# Designing an antibody Fv against ketosteroid isomerase

Target, bacterial ketosteroid isomerase: MARTAAELAFERHVAAIHSGNREAFLSNFAEDAIVEDPVGPSPLDPSGQGHHGRTAIAAFWDKVIGPGAVRFEIDRAYACGNEIANVGTIYNELPDTVGEIAAHGVFVYRVNLEGKLVSLKAYWDYETTMSGG

Starting antibody Fv, heavy chain (HC) then light chain (LC), each numbered sequentially from 1: VH: DVQLQESGPSLVKPSQTLSLTCSVTGDLDFFNHWSWIRKFPGNRLEYMGYVLYSGKTYYNPSLKSRISITRDTSKNQYYLDLNSVTTEDTATYYCANFFLNYWGQGTLVTVSA VL: DIVLTQSPATLSVTPGNSVSLSCRASQSVGRKLHWYQQKSHESPRLLIKFASKSLSGIPSRFSGSGSGTDFTLSINSVETEDFGMYFCQQNEEKPPTFGGGTKLEIK

This is the structural model for those sequences.
Amino acid sequence: MARTAAELAFERHVAAIHSGNREAFLSNFAEDAIVEDPVGPSPLDPSGQGHHGRTAIAAFWDKVIGPGAVRFEIDRAYACGNEIANVGTIYNELPDTVGEIAAHGVFVYRVNLEGKLVSLKAYWDYETTMSGG
Amino acid sequence: DVQLQESGPSLVKPSQTLSLTCSVTGDLDFFNHWSWIRKFPGNRLEYMGYVLYSGKTYYNPSLKSRISITRDTSKNQYYLDLNSVTTEDTATYYCANFFLNYWGQGTLVTVSA
Amino acid sequence: DIVLTQSPATLSVTPGNSVSLSCRASQSVGRKLHWYQQKSHESPRLLIKFASKSLSGIPSRFSGSGSGTDFTLSINSVETEDFGMYFCQQNEEKPPTFGGGTKLEIK
Repeated sequence: MARTAAELAFERHVAAIHSGNREAFLSNFAEDAIVEDPVGPSPLDPSGQGHHGRTAIAAFWDKVIGPGAVRFEIDRAYACGNEIANVGTIYNELPDTVGEIAAHGVFVYRVNLEGKLVSLKAYWDYETTMSGG
Repeated sequence: DVQLQESGPSLVKPSQTLSLTCSVTGDLDFFNHWSWIRKFPGNRLEYMGYVLYSGKTYYNPSLKSRISITRDTSKNQYYLDLNSVTTEDTATYYCANFFLNYWGQGTLVTVSA
Repeated sequence: DIVLTQSPATLSVTPGNSVSLSCRASQSVGRKLHWYQQKSHESPRLLIKFASKSLSGIPSRFSGSGSGTDFTLSINSVETEDFGMYFCQQNEEKPPTFGGGTKLEIK
């Protein structure tokens, strides 16, 4: 079966993150894309409004994704229309700490007609994740 | 960078409450979570607990209900209260970040009649 | 709680020689075993995380190995600045626990 545009965008997103390729990561997003990771107010996004546009998404990369060693473990994926919902865990080993963050959740990606990411919503609970649960 | 400094009394009598403050200076870490650890005479280290930015806590079961860790985010200060102390609570007390890679200098607290 | 047993308790060494410090866990901690150095009148300093990963700025003469229950910190060609206490620490299971320490001293 042919893969959808959303499936391909997710694969490119994961590949860019696993290889530490900042420019590839950013190029997968539309200019006006929104990243919510986690969705809602948290220490990573105090307003809960998300990271709007490539400049804000680049800042999020520079603070959270790029410095760490991020990997995806996806248990199930559901591609529907121009979206893909992934159920699994995103791990991040932060630099110069004994911590490894394991964000269990649902990660939803939406693409435009050009196959660029316009929305990324990562549903995971900050407090539960930081408590090790 | 981030610096931590413990403060409080160096001498506490048995049955009293030991109260310490951790003052944090430097750049805000978006993982603003803090731990307390103590080192007994003889070099044994014991993890006491943490407080998250939200105020949620974890306490080592060995300390049961004697421990309370609180915070004042507006002052960047974090507090340890240890109730009903005995001479066995004599130790050097450290505050540290949640991931235990930044530590304060430590403060010796002696529990003595 | 997971008990970490460090050996030897004291290790006397002439600068320039190499040493190995042992940490044994009472149950598996996977790779979640970390090494700290504490010099006299200083706070602990994280050297090695996740058994074998060196922190930024740690001299290359420090290396770690092991997984599960048996872990080793190796110091190749000990320098005079290396003398002090060394602790292992696990964070696989709450509460995090520390080993009893190994004192590295000049022979």

No laboratory measurement stands behind anything below: the structures and the effects of every mutation are computed predictions.

## HC F30Y with LC L55I

What happens when F30 in CDR-H1 becomes tyrosine and L55 in CDR-L2 becomes isoleucine?

Prediction: the modelled interface improves, and both mutations are carried forward. F30 packs against the target's L44, K63 and V64. Y30 keeps those contacts, and its side chain adds a hydrogen bond to the backbone of K63. I55 still packs on the target's D96, as L55 did. Elsewhere, LC K49 loses a hydrogen bond to the backbone of T97. The tyrosine's added polar group may help, but the two mutations came together, so neither can be credited.

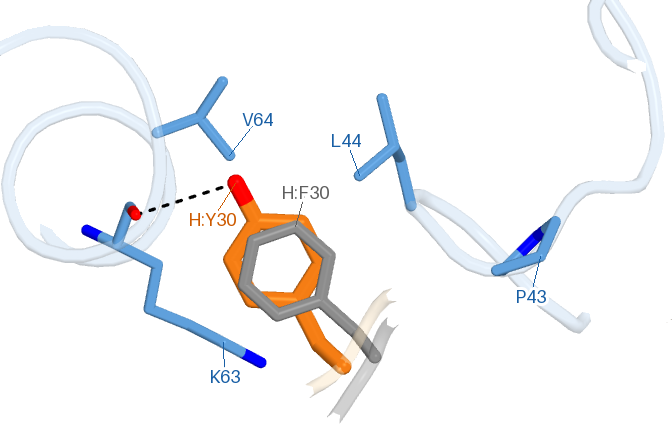
HC F30Y beside the target's P43, L44, K63 and V64, with the old side chain in gray, the new one in orange and the target in blue. Dashes in these pictures mark polar contacts in a single prediction; the discussion ignores those that don't recur across predictions.

## HC Y53W with LC F50Y

Can two aromatic residues, one in each chain's second CDR, be exchanged for other aromatics?

Prediction: the modelled interface deteriorates sharply, and the best design so far stands. Y53 packs on the target's P43, while F50 packs on E93 and V98. The model finds no reliable placement for the variant, so there are no new contacts to read. Tyrosine's hydroxyl may sit poorly near nonpolar V98, but the larger W53 could equally be at fault.

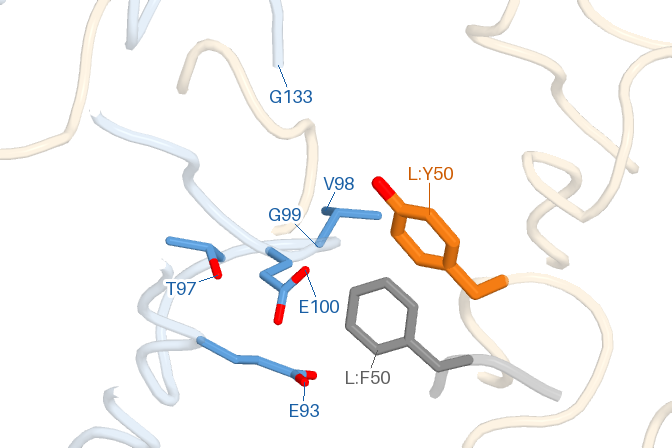
LC F50Y near the target's E93, T97, V98, G99, E100 and G133.

## LC I55F

Does position 55 in CDR-L2 accept an aromatic ring in place of a branched aliphatic chain?

Prediction: the modelled interface deteriorates sharply, so I55 stays. It packs on the target's D96, and with phenylalanine there the model no longer settles on a dependable arrangement. This mutation was made alone, so the effect belongs to it. A likely reason is size: phenylalanine is bulkier than the leucine and isoleucine already seen at this position.

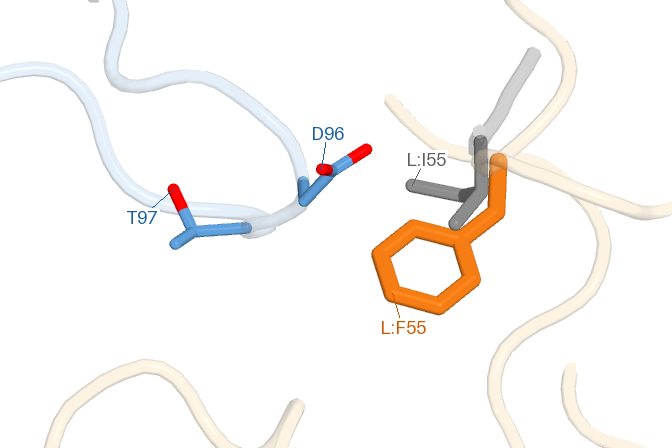
LC I55F beside the target's D96 and T97.

## HC Y30L

How much does the best design so far depend on the tyrosine at position 30?

Prediction: the modelled interface holds level, and Y30 is kept. L30 still packs on the target's L44, K63 and V64 but cannot make the side-chain hydrogen bond to the backbone of K63. The inference is that this bond adds little overall, since an aliphatic side chain does about as well without it.

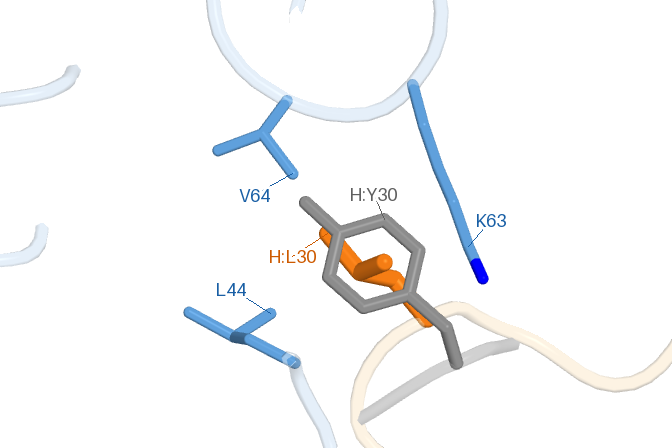
HC Y30L against the target's L44, K63 and V64.

## HC Y53F, F98T and F99S

What if Y53 loses its hydroxyl while two neighboring CDR-H3 phenylalanines become small, polar residues?

Prediction: the modelled interface deteriorates sharply, and none of the three is adopted. F99 packs on the target's L94, T97 and G99, F98 makes only slight contact with M130, and Y53 packs on P43. The variant has no trustworthy predicted pose. Losing the large nonpolar surface of F99 is a plausible cause, though the three mutations cannot be separated.

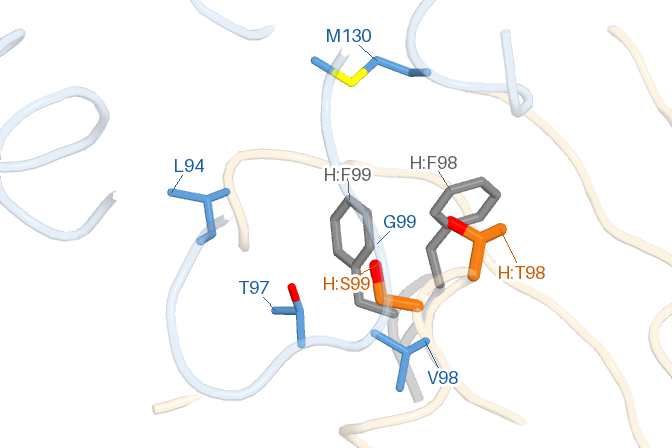
HC F98T and F99S near the target's L94, T97, V98, G99 and M130.

## LC F50L

Is a nonpolar side chain enough at LC position 50, or does the ring matter?

Prediction: the modelled interface deteriorates sharply, and F50 remains. F50 packs on the target's E93 and V98; with leucine, the model gives no arrangement worth reading. Here the mutation stands alone, so the loss is its own. Leucine is nonpolar too, which suggests that the size or aromatic character of phenylalanine matters.

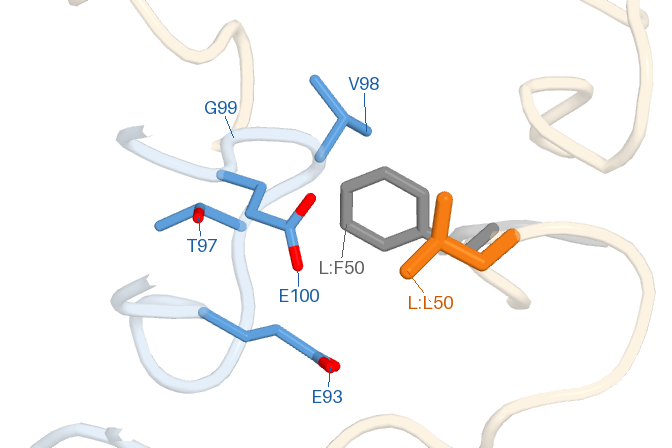
LC F50L near the target's E93, T97, V98, G99 and E100.

## HC Y30S with HC L52M

Can position 30 shrink to serine while L52 in CDR-H2 becomes the more flexible methionine?

Prediction: the modelled interface is essentially unchanged, and neither mutation is carried forward. S30 only grazes the target's P43, L44, K63, V64 and Y126. M52, however, packs on E127 and M130, which L52 touched lightly, and the backbone of HC F31 gains a hydrogen bond to Y126. Those gains may offset the contact lost with the smaller serine.

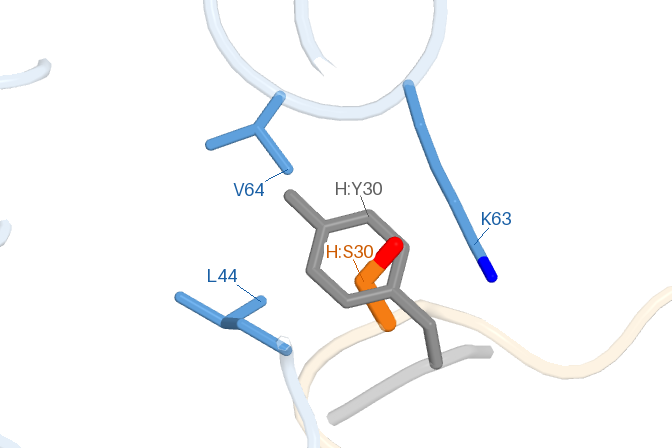
HC Y30S beside the target's L44, K63 and V64.

## HC Y30R and F99Y with LC S54N

What do a positive charge at HC 30, an added hydroxyl at HC 99 and a larger polar residue at LC 54 do together?

Prediction: the modelled interface deteriorates sharply, and the best design so far is retained. Y30 packs on the target's L44, K63 and V64, F99 packs on L94, T97 and G99, and S54 lies at the fringe of D96. The model offers no secure placement for the replacements. R30 would bring a positive charge near the target's positively charged K63, a possible reason, but the other two mutations may contribute.

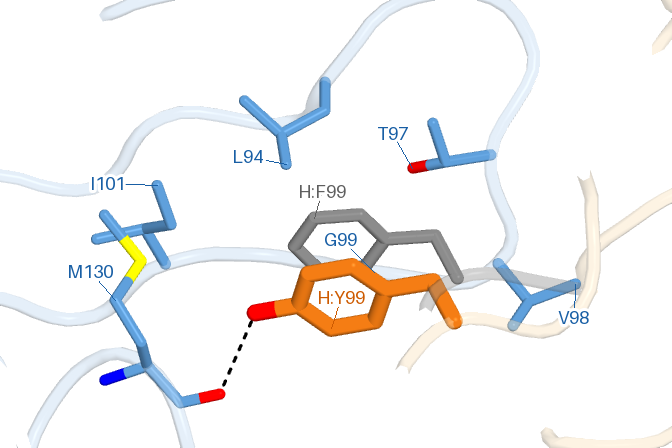
HC F99Y near the target's L94, T97, V98, G99, I101 and M130.

## HC F31P with HC K56R

Can CDR-H1 take a proline at position 31 while CDR-H2 exchanges one positive residue for another?

Prediction: the modelled interface deteriorates sharply, and both original residues stay. F31 packs on the target's L44, L94, I101, Y126 and M130, and K56 packs on E127. No convincing pose emerges for the variant. K56R preserves the charge, whereas F31P removes a large aromatic side chain, so proline is the likelier culprit, though this pairing cannot prove it.

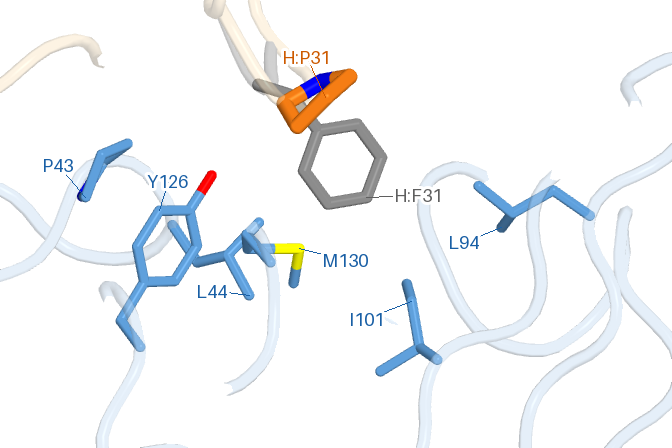
HC F31P near the target's P43, L44, L94, I101, Y126 and M130.

## HC F31W and F99W with LC H34T

Would two larger aromatics in the heavy chain work alongside a smaller residue in CDR-L1?

Prediction: the modelled interface deteriorates sharply, and nothing is carried forward. F31 and F99 both pack on the target's L94, each with further neighbors, while H34 packs on V98. The variant's position on the target is too uncertain to interpret. Two added tryptophans may be too bulky here, but the loss of H34 is an equally open explanation.

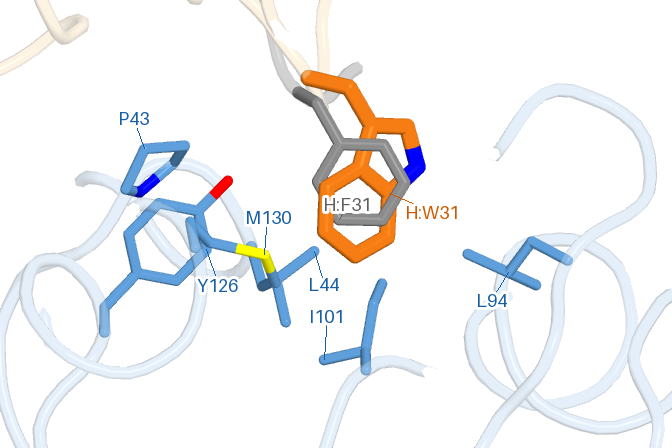
HC F31W near the target's P43, L44, L94, I101, Y126 and M130.

## HC F98R with LC F50M

Does a long, flexible methionine serve at LC 50 when HC F98 also becomes arginine?

Prediction: the modelled interface deteriorates sharply, and both phenylalanines are retained. F98 has only a light contact with the target's M130; F50 packs on E93 and V98. Again the model cannot place the variant with assurance. Methionine, like leucine, lacks an aromatic ring, which may matter at position 50, but the new charge at 98 clouds the result.

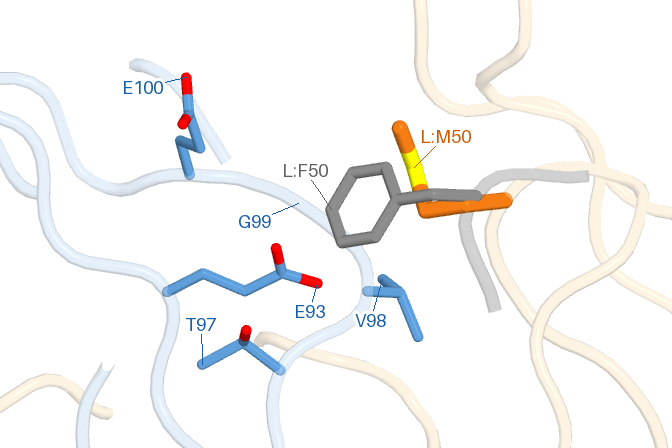
LC F50M near the target's E93, T97, V98, G99 and E100.

## HC Y53L with HC F99Q

Can L53 and a polar Q99 keep the contacts of the aromatics they replace?

Prediction: the modelled interface deteriorates, though less severely than in the sharpest losses, and the variant is set aside. L53 still packs on the target's P43, and Q99 still packs on L94, T97 and G99. HC Y50 even gains a side-chain hydrogen bond to the backbone of S131, while Y30 loses its packing on V64 and F31 loses Y126. Polar glutamine may suit the nonpolar L94 less well than phenylalanine, but the contacts alone do not settle the matter.

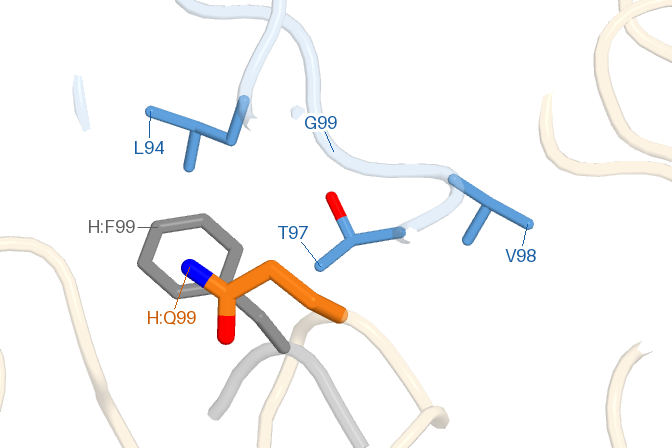
HC F99Q near the target's L94, T97, V98 and G99.

## LC K53T

Is the salt bridge from K53 in CDR-L2 essential?

Prediction: the modelled interface stays about the same, and K53 is kept. K53 packs on the target's E93 and forms a salt bridge with it; T53 makes only marginal contact. HC Y30 also loses its hydrogen bond to the backbone of K63. One inference is that LC K49, which also forms a salt bridge with E93, covers for the lost charge.

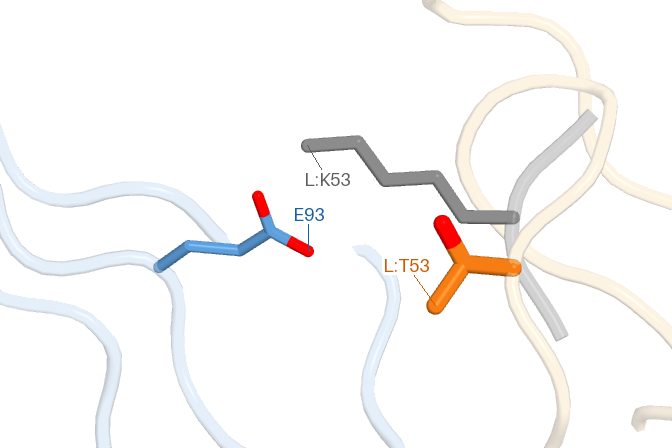
LC K53T beside the target's E93.

## HC S54Y and F99S with LC S56Y

What happens when two hydrogen-bonding serines become tyrosines and F99 becomes serine?

Prediction: the modelled interface deteriorates sharply, and all three mutations are dropped. HC S54 hydrogen-bonds to the target's E127. LC S56 hydrogen-bonds to D96 through both its backbone and its side chain. F99 packs on L94, T97 and G99. The variant gets no dependable pose. Bulky tyrosines may disturb the serine contacts, and F99 again loses its nonpolar surface; the causes remain tangled.

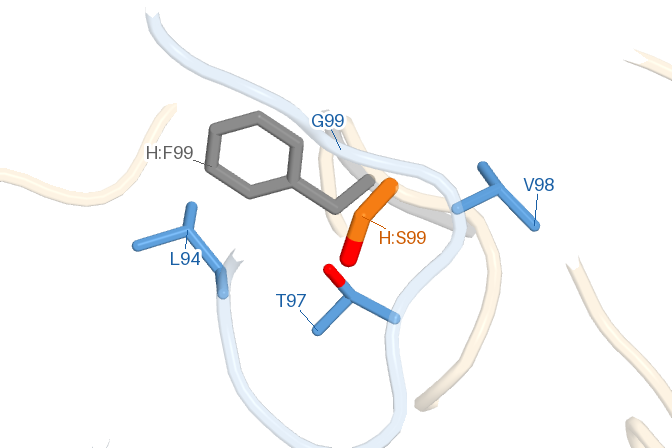
HC F99S, laid onto the earlier design's pose, near the target's L94, T97, V98 and G99.

## HC F31L with LC K49I and I55L

What if position 31 becomes aliphatic, framework K49 gives up its charge, and position 55 returns to leucine?

Prediction: the modelled interface improves greatly, and all three mutations join the best design so far. L31 packs only on the target's L94, fewer contacts than F31 had. I49 gives up the salt bridge with E93 and the hydrogen bond to the backbone of L94, but packs on D96, T97 and V98. L55 keeps its place on D96. Nearby, HC D29 gains a salt bridge with K63, and Y30 reaches P43 but loses its hydrogen bond to the backbone of K63. HC H33 and Y53 lose their packing on M130 and P43. Nonpolar I49 may suit V98 better than a charged lysine, but the gain belongs to the trio.

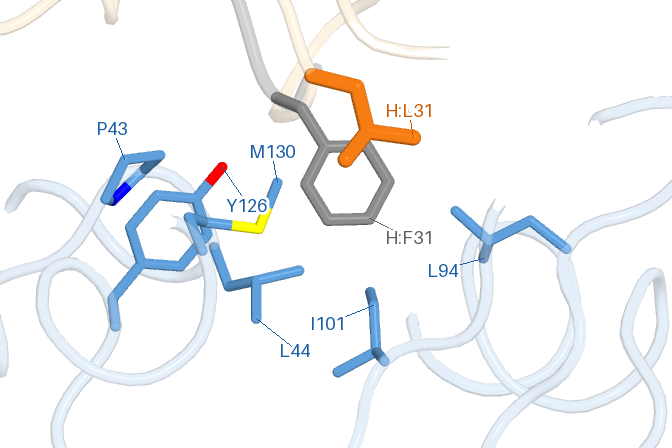
HC F31L near the target's P43, L44, L94, I101, Y126 and M130.

## HC Y30W

With L31 now beside it, what does a larger aromatic do at position 30?

Prediction: the modelled interface improves, and W30 is carried forward. Y30 packs on the target's P43, L44, K63 and V64, and its backbone hydrogen-bonds to Y126. W30 keeps all of this and also packs on L94 and I101. As the only mutation, it earns the credit; its broader nonpolar surface is the likely reason.

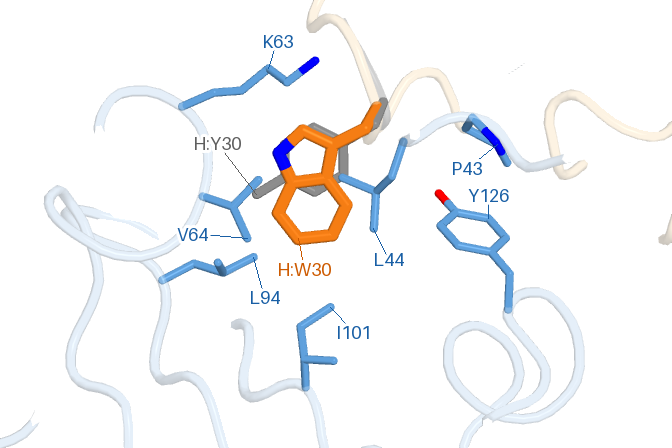
HC Y30W among the target's P43, L44, K63, V64, L94, I101 and Y126.

## The best design overall

The best design overall is this last variant. It differs from the start by HC F30W, HC F31L and LC K49I, and its modelled interface is far better than the starting one.

Final design, HC then LC: VH: DVQLQESGPSLVKPSQTLSLTCSVTGDLDWLNHWSWIRKFPGNRLEYMGYVLYSGKTYYNPSLKSRISITRDTSKNQYYLDLNSVTTEDTATYYCANFFLNYWGQGTLVTVSA VL: DIVLTQSPATLSVTPGNSVSLSCRASQSVGRKLHWYQQKSHESPRLLIIFASKSLSGIPSRFSGSGSGTDFTLSINSVETEDFGMYFCQQNEEKPPTFGGGTKLEIK

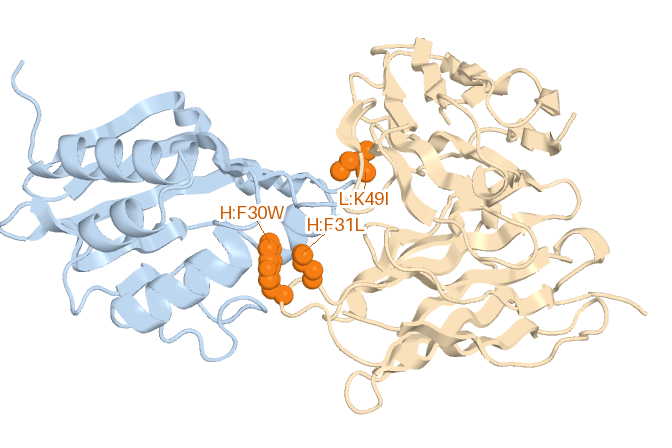
The whole final complex, with the target in pale blue, the binder in pale orange and the side chains that differ from the start as orange spheres.

## What this target wants from a binder

The predictions favor a broad nonpolar surface in CDR-H1. At HC 30, tryptophan does best, reaching from P43 to I101; tyrosine and leucine are level with each other, and arginine appears only in a failed combination. At HC 31, leucine belongs to the strongest combination, while proline and tryptophan appear in failed ones.

Phenylalanine is the safest choice at HC 99, against L94, T97 and G99. Every replacement accompanies a loss, though never alone. LC 50 also favors phenylalanine: leucine fails there by itself, and tyrosine and methionine fail in company. LC 55 favors leucine or isoleucine beside D96, and phenylalanine is best avoided.

At LC 49, isoleucine is promising next to V98, although it was never tested alone. K53 then provides the remaining salt bridge with E93. Its replacement was neutral only while K49 was present, so keeping it is prudent.

Polar contacts complete the interface: HC D29 with K63, HC S54 with E127, and HC N101 and LC S56 with D96. The predictions give no reason to disturb them, and their small or charged side chains are reasonable ones to keep.